Scientist: The binder covers a patch of helices and neighboring loops on creatinine amidohydrolase from Bacteroidota, possibly one domain of the enzyme. It is a nanobody, numbered sequentially along its chain.

Target sequence: MKTYLLLFAALLLSAYSFAQQIPARWDELVASDFPAALAKSSKTCILPIGILEKHGPHSPLGTDLIHVREWAAHAVKSEYAVVFPDYFYGQINEARHQPGTFALPSKVIWDLLEATCDEIARNGFDKIVILNGHGGNPEFIQFFMQSLLNKRHSYAVYFYNPHGADKEYTDQYRKMHKSAIEGDQMPAKVKPRRCFTIAQI

Starting nanobody: QVQLQESGGGLVQAGGSLRLSCAASGSISGDSFTTWYRQAPGKQREWVATMNSDGFAKYASSVEGRFTLSRDNAKNTVYLQMNSLKPEDTAVYYCNLFDSSESYWGQGTQVTVSS

In silico complex, binder last:
């Protein structure tokens, strides 16, 4: 009887520990855990957007993607959300001439981003947080969010740009809200400061 | 600082056409985009169409196929060609320019479509 109680307690502790260690990254989830991850995230998916671009002769071409991936990892430690895998289809047409830059036409990146958001929503998410890793993306992402109103969607899109100090981040967020006529997209209930400070990144 | 001036509004019969203009003065970056909104009395402001600096445009479903955005870079002007106009297109039309993380607005131009 004591042996069965110890085994039962160990099984319960193992199940509890296992549930608390559900990976946040979508590509690291096993299918059987996906319903639990969706519920734990409160139907929130973080979509980190980077780019492939020359940043100088000694920096990786994926520097922006590397940064935004780390920022997403910090965010989910504070409040769980499912994180979409590496996404580097941002706006960089102005640097097409530089070695290693990966630039797609505006229509292609728009269609891909809409299709990606639609598929995220089909998987049960109703809040998509675009986490920006590239300084050239804000105008494109604002264009996307505004033009997403071309039809009804079952989800809301939110944009957080963690570049710079808290003031700069807050100023960009306020500028997006000054464009509120463009945005029928309501802010996520996800806490904005959770996205980051420079000291936490 | 950028200033916008809308023009081209007026009264037209259903099935008619109008061309709205949004002329920008001042310095504009290569990453800007222009949006048209409209607002009928007592209604919320409605997104109509948006065009980026590359000329890629998206339209509200209610106007797609009837309205077309174009631009003249030499004049810093974006045009909204409105064809097959309906009484429900009656509104004040506003131009917005988003450039360098700033949003600029015109004063609006009235479009009235009579049945």
């Amino acid at each position: 009887m004591k042996t069965y109680l110890l085994l039962f307690a160990a099984l319960l502790l193992s199940a509890y520990s296992f549930a608390q260690q559900i990976p946040a990254r979508w590509d690291e989830l096993v299918a059987s855990d996906f319903p639990a991850a969706l519920a734990k995230s409160s139907k929130t998916c973080i979509l980190p957007i980077g780019i492939l671009e020359k940043h100088g002769p000694h920096s990786p071409l994926g520097t922006d993607l590397i940064h935004v991936r780390e920022w997403a990892a910090h965010a989910v430690k504070s409040e769980y959300a499912v994180v979409f895998p590496d996404y580097f289809y941002g706006q960089i047409n102005e640097a097409r001439h530089q070695p290693g830059t990966f630039a797609l036409p505006s229509k292609v990146i728009w269609d891909l981003l809409e299709a990606t958001c639609d598929e995220i929503a089909r998987n049960g998410f109703d809040k998509i947080v675009i986490l920006n890793g590239h300084g050239g993306n804000p105008e494109f992402i604002q264009f996307f969010m505004q033009s997403l109103l071309n039809k009804r969607h079952s989800y809301a899109v939110y944009f957080y740009n963690p570049h710079g100090a808290d003031k700069e981040y807050t100023d960009q967020y306020r500028k997006m809200h000054k464009s509120a006529i463009e945005g029928d997209q309501m802010p996520a209930k996800v806490k904005p400061r959770r996205c980051f400070t420079i000291a936490q990144i | 600082q950028v200033q916008l001036q809308e023009s081209g509004g007026g009264l037209v019969q259903a099935g008619g056409s109008l061309r709205l203009s949004c002329a920008a003065s001042g310095s504009i970056s290569g990453d800007s985009f222009t949006t048209w909104y409209r607002q009928a009395p007592g209604k919320q402001r409605e997104w109509v169409a948006t065009m980026n600096s590359d000329g890629f445009a998206k339209y509200a479903s209610s106007v797609e196929g009837r309205f077309t955005l174009s631009r003249d870079n030499a004049k810093n002007t974006v045009y909204l060609q409105m064809n097959s106009l309906k009484p429900e297109d009656t509104a004040v039309y506003y131009c917005n320019l988003f450039d360098s993380s700033e949003s600029y607005w015109g004063q609006g131009t009235q479009v009235t479509v009579s049945s």

What is that surface like?

Colleague: Aromatic target residues W110, F140 and F143 lie among polar ones such as S106, E139 and Q142. Every structure and outcome here is computed, with swaps judged by a modelled interface score rather than measured.

Scientist: Take D31N/F56Y. Binder D31, in CDR1, hydrogen-bonds to target Q91 and sits against the like-charged E139. Binder F56, in CDR2, rests on target S106, K107, W110 and F143.

Colleague: Predicted affinity is about level, so neither is kept. N31 retains target Q91 and bonds to the G136 backbone, while Y56 preserves the ring's contacts.

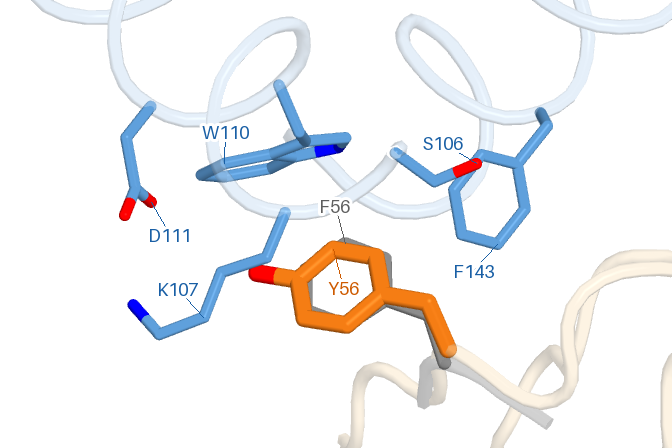
F56Y near target S106, K107, W110 and F143, with the old side chain gray, the new orange and target residues blue. Dashes in these pictures mark polar contacts in a single prediction; some don't hold up in repeat predictions, and the text doesn't count them.

Scientist: What about F98L/S101G in CDR3? Binder F98 touches target E139 and Q142, and the S101 backbone bonds to E139.

Colleague: This variant is superior by the score and becomes the best design so far. L98 and G101 both keep target E139. The binder shifts, bringing its F33 onto target F140 and its D54 into a bond with N93. Smaller side chains may allow that repositioning, though neither swap is isolated.

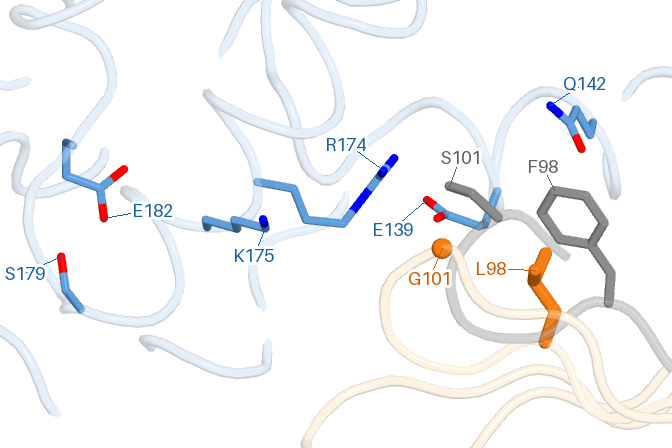
F98L and S101G near target E139 and Q142.

Scientist: And F56Y/K58L/G101F? Binder F56 and K58 share target W110 and F143, K58 also reaches S147, and G101 has the backbone bond to E139.

Colleague: Predicted affinity falls sharply, with no reliable placement of the binder. Tyrosine 56 was tolerated earlier, so suspicion rests on the lost lysine or the bulk at 101.

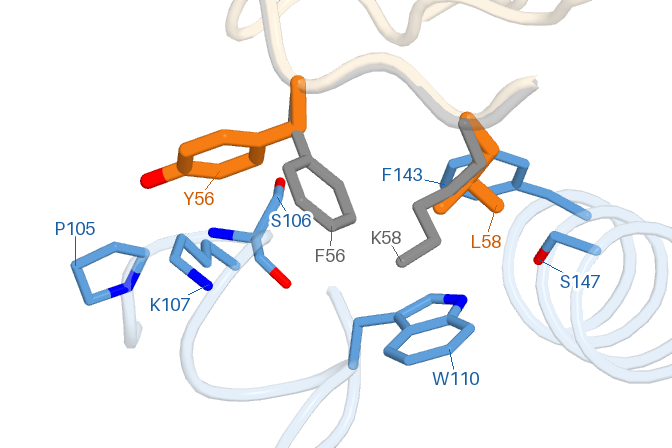
F56Y and K58L, overlaid on the earlier pose, near target W110, F143 and S147.

Scientist: How does F33Y/N52L fare? Binder F33 lies against target E139, F140 and F143, and N52, in CDR2, hydrogen-bonds to S106.

Colleague: It is inferior by the score. Y33 adds a bond to the target's F140 backbone. L52 trades the S106 bond for contact with F140 and F143, and binder D54 loses target N93. Leucine may disturb this polar corner.

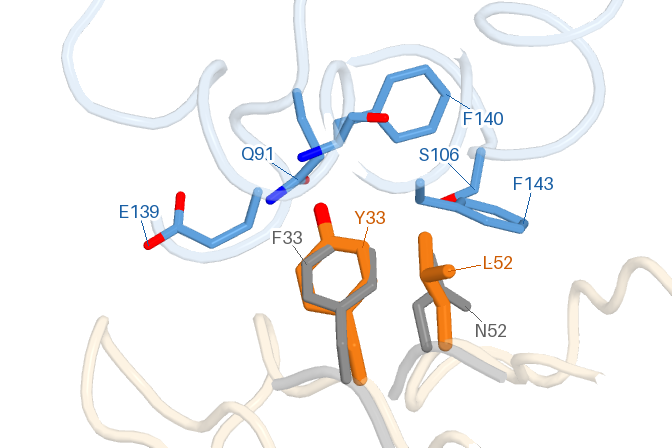
F33Y and N52L near target S106, E139, F140 and F143.

Scientist: Consider D54W/L98F. Binder D54 bonds to target N93 and S106, while L98 touches E139.

Colleague: Predicted affinity drops steeply. W54 leans on target N93 and E94 without either bond, F98 moves to Q142, and binder F33 leaves F140 as the pose shifts. Lost hydrogen bonds and the restored ring could both contribute.

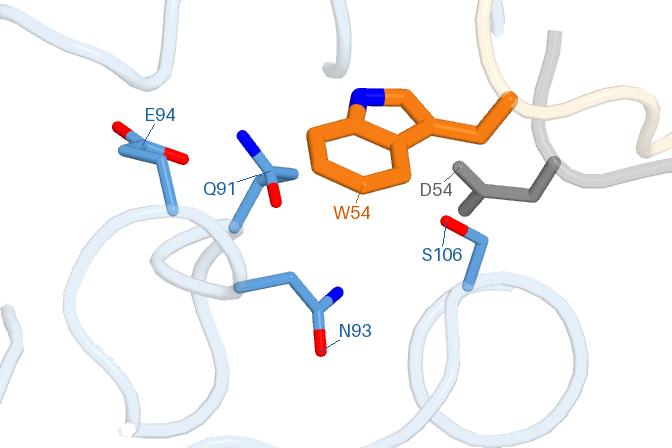
D54W near target N93, E94 and S106.

Scientist: What of F56R/Y59F/L98M? Binder F56 covers the target's W110 patch, the Y59 backbone bonds to target N150, and L98 meets E139.

Colleague: The variant is far inferior by the score, and its docking is uncertain. Arginine would replace a ring with positive charge beside target K107, a plausible cost, though the other swaps may share it.

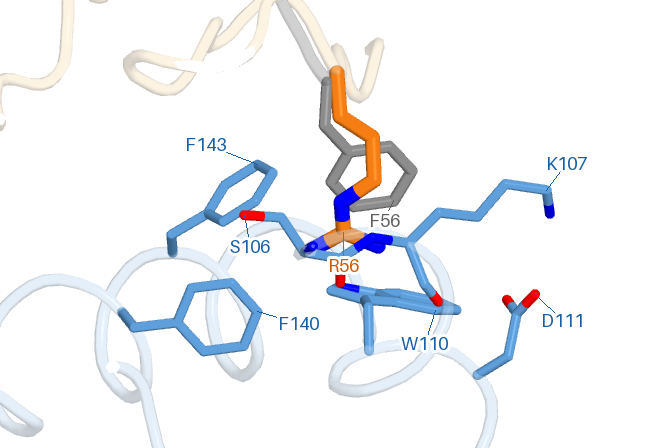
F56R, overlaid on the earlier pose, near target K107, W110 and F143.

Scientist: Suppose we take D31N/F56S. Binder D31 now touches target Q91 near the acidic E94, and F56 spans S106, K107, W110 and F143.

Colleague: There is a large fall in predicted affinity, and no trustworthy pose. D31N seemed harmless alongside tyrosine 56, so serine probably leaves the aromatic patch uncovered.

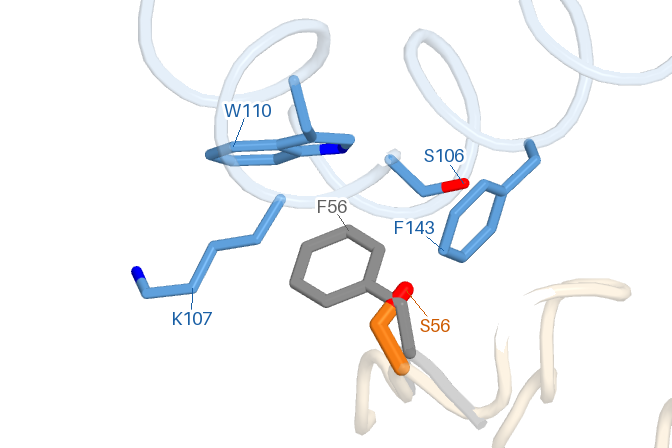
F56S, overlaid on the earlier pose, near target S106, K107, W110 and F143.

Scientist: And F33R/L98N? Both binder residues contact target E139, with F33 also on F140 and F143.

Colleague: By the score, it is much inferior. The binder shifts, R33 keeps only target E139, and N98 hardly reaches it. Opposite charge apparently cannot make up for the lost hydrophobic packing.

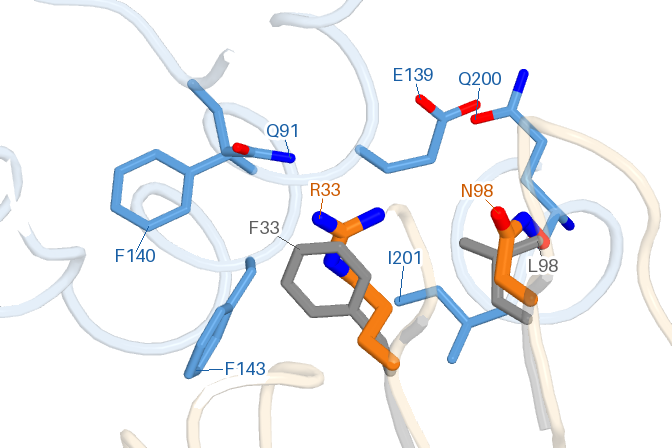
F33R and L98N near target E139, F140 and F143.

Scientist: Then F33N/T50M/N52K? Binder F33 meets target E139, F140 and F143, T50 in CDR2 touches F143, and N52 bonds to S106.

Colleague: Predicted affinity falls a long way. In a shifted pose, N33 bonds to target Q142 and the E139 backbone but loses F140. M50 extends to target Q146, and K52 lies across S106, F140 and F143. The new contacts may not repay removing a ring and setting a charge against aromatics.

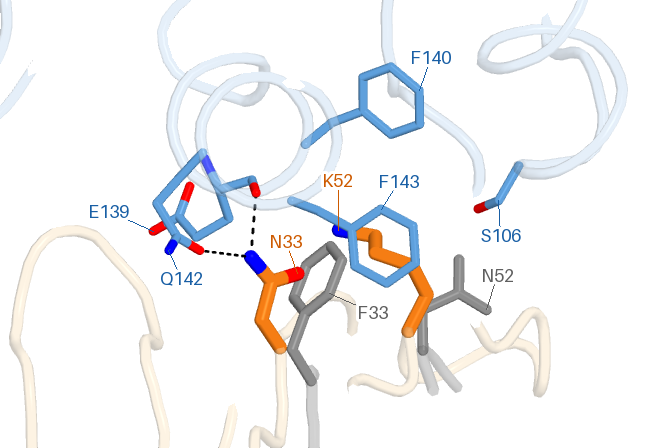
F33N and N52K near target S106, E139, F140, Q142 and F143.

Scientist: What happens with A57R/G101I? Binder A57, in CDR2, just grazes target F143, and G101 bonds to E139 through its backbone.

Colleague: It is far inferior by the score, with no dependable binding position. Both swaps add bulk. Branched isoleucine might strain the loop at 101, but arginine could also be responsible.

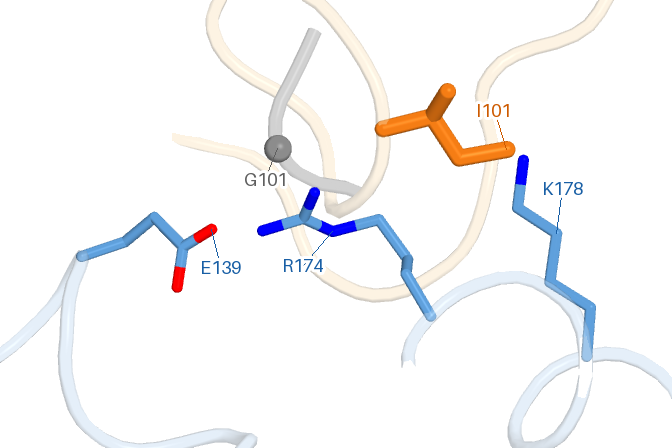
G101I, overlaid on the earlier pose, near target E139.

Scientist: How about D31T/N52Y? Binder D31 touches target Q91, and N52 has its bond to S106.

Colleague: Predicted affinity plunges, and the pose is unresolved. Variants with leucine, lysine and now tyrosine at 52 have all lost ground, suggesting limited room there.

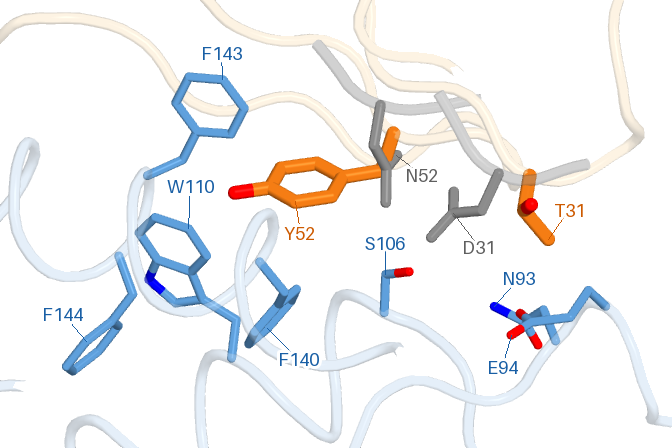
N52Y and D31T near target E94, S106, F140 and F143.

Scientist: Take F33Y/S103R. Binder F33 sits on target E139, F140 and F143, while S103, in CDR3, has no lasting contact.

Colleague: Predicted affinity rises, making this the best design so far. Y33 keeps the packing and bonds to the target's F140 backbone, and R103 reaches Q142 with a hydrogen bond. Either could help, and the result points to leucine as the liability in F33Y/N52L.

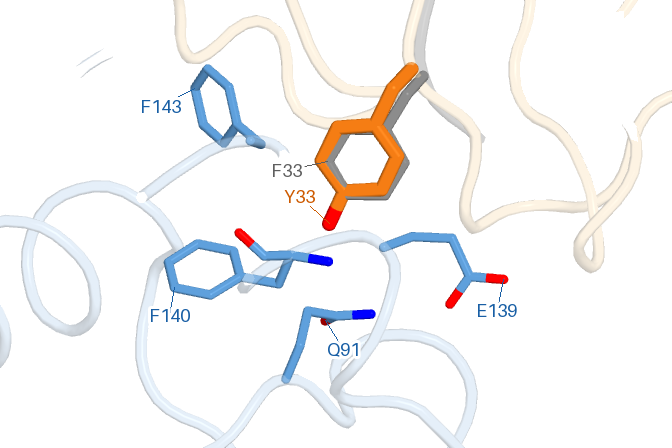
F33Y near target E139, F140 and F143.

Scientist: And S32N/N52L? Binder S32, in CDR1, makes no consistent contact, and N52 still bonds to target S106.

Colleague: That one is inferior by the score. N32 stays unengaged, while L52 again settles on target F140 and F143. The pose shifts, and binder K58 loses target S147. Crowding at 52 seems the likelier cause.

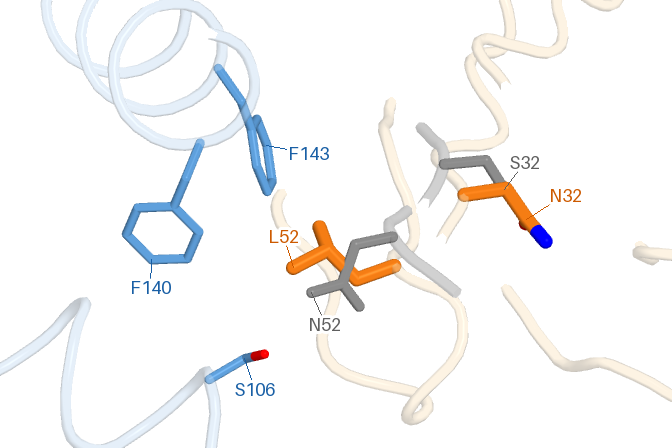
N52L and S32N, with target S106, F140 and F143.

Scientist: What does D31T/S100A do? Binder D31 bonds to target Q91 near the like-charged E94 and E139, and S100, in CDR3, brushes E139.

Colleague: Predicted affinity is essentially unchanged, and both are left behind. T31 touches target E94, and A100 makes no stable contact. Relief from repulsion may offset the lost Q91 bond.

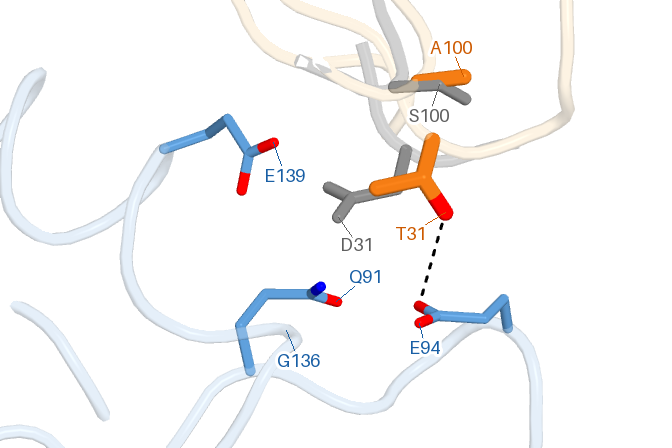
D31T and S100A near target Q91, E94 and E139.

Scientist: Consider D31N/S32N/N52A. Binder D31 bonds to target Q91 between those acids, S32 is unengaged, and N52 bonds to S106.

Colleague: It is superior by the score, and all three carry forward. N31 sheds the charge and bonds to target Q91, E139 and the G136 backbone, while N32 remains uninvolved. A52 only skims target S106 and F143, and binder D54 exchanges N93 for the S106 backbone. Less repulsion and more room are plausible reasons, but no swap is isolated, and D31N brought no gain in its earlier pairings.

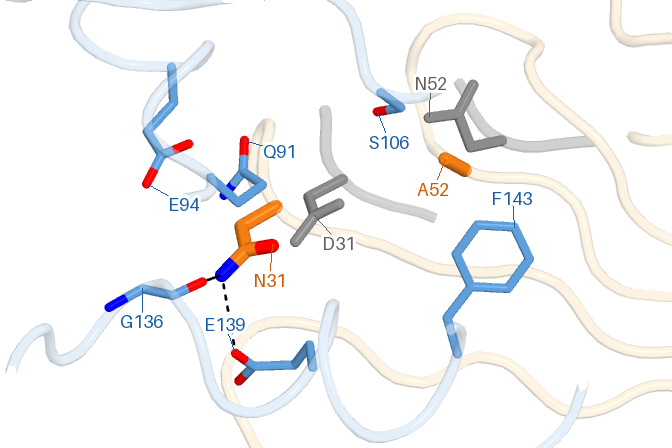
D31N and N52A near target Q91, S106, G136, E139 and F143.

Scientist: Which design is best overall?

Colleague: The one carrying D31N/S32N/F33Y/N52A/F98L/S101G/S103R. Its predicted affinity is far above the start's, with a confidently modelled interface.

Final nanobody: QVQLQESGGGLVQAGGSLRLSCAASGSISGNNYTTWYRQAPGKQREWVATMASDGFAKYASSVEGRFTLSRDNAKNTVYLQMNSLKPEDTAVYYCNLLDSGERYWGQGTQVTVSS

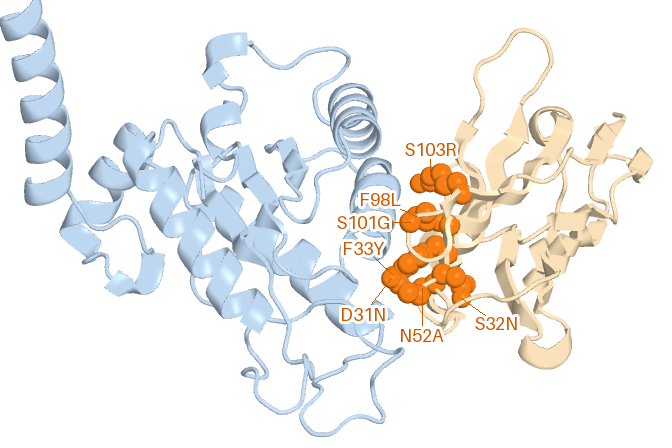
The final complex, with the target pale blue, the binder pale orange and changed side chains as orange spheres.

Scientist: So what does this target want from a binder?

Colleague: The predictions favor aromatic rings at binder 33 and 56, covering target F140, F143 and W110, with T50 and K58 alongside. Framework W47 rests on target Q146 and S147, and the backbone at 59 and 61 holds N150. Around that core, they favor neutral asparagine at 31 beside the target's acids, aspartate at 54 for target S106, and arginine at 103 for Q142. Leucine at 98 and glycine at 101 suit the approach to target E139. Although these trends come from combined swaps, they argue against losing either ring, placing tryptophan at 54, or adding bulk at 52 or 101.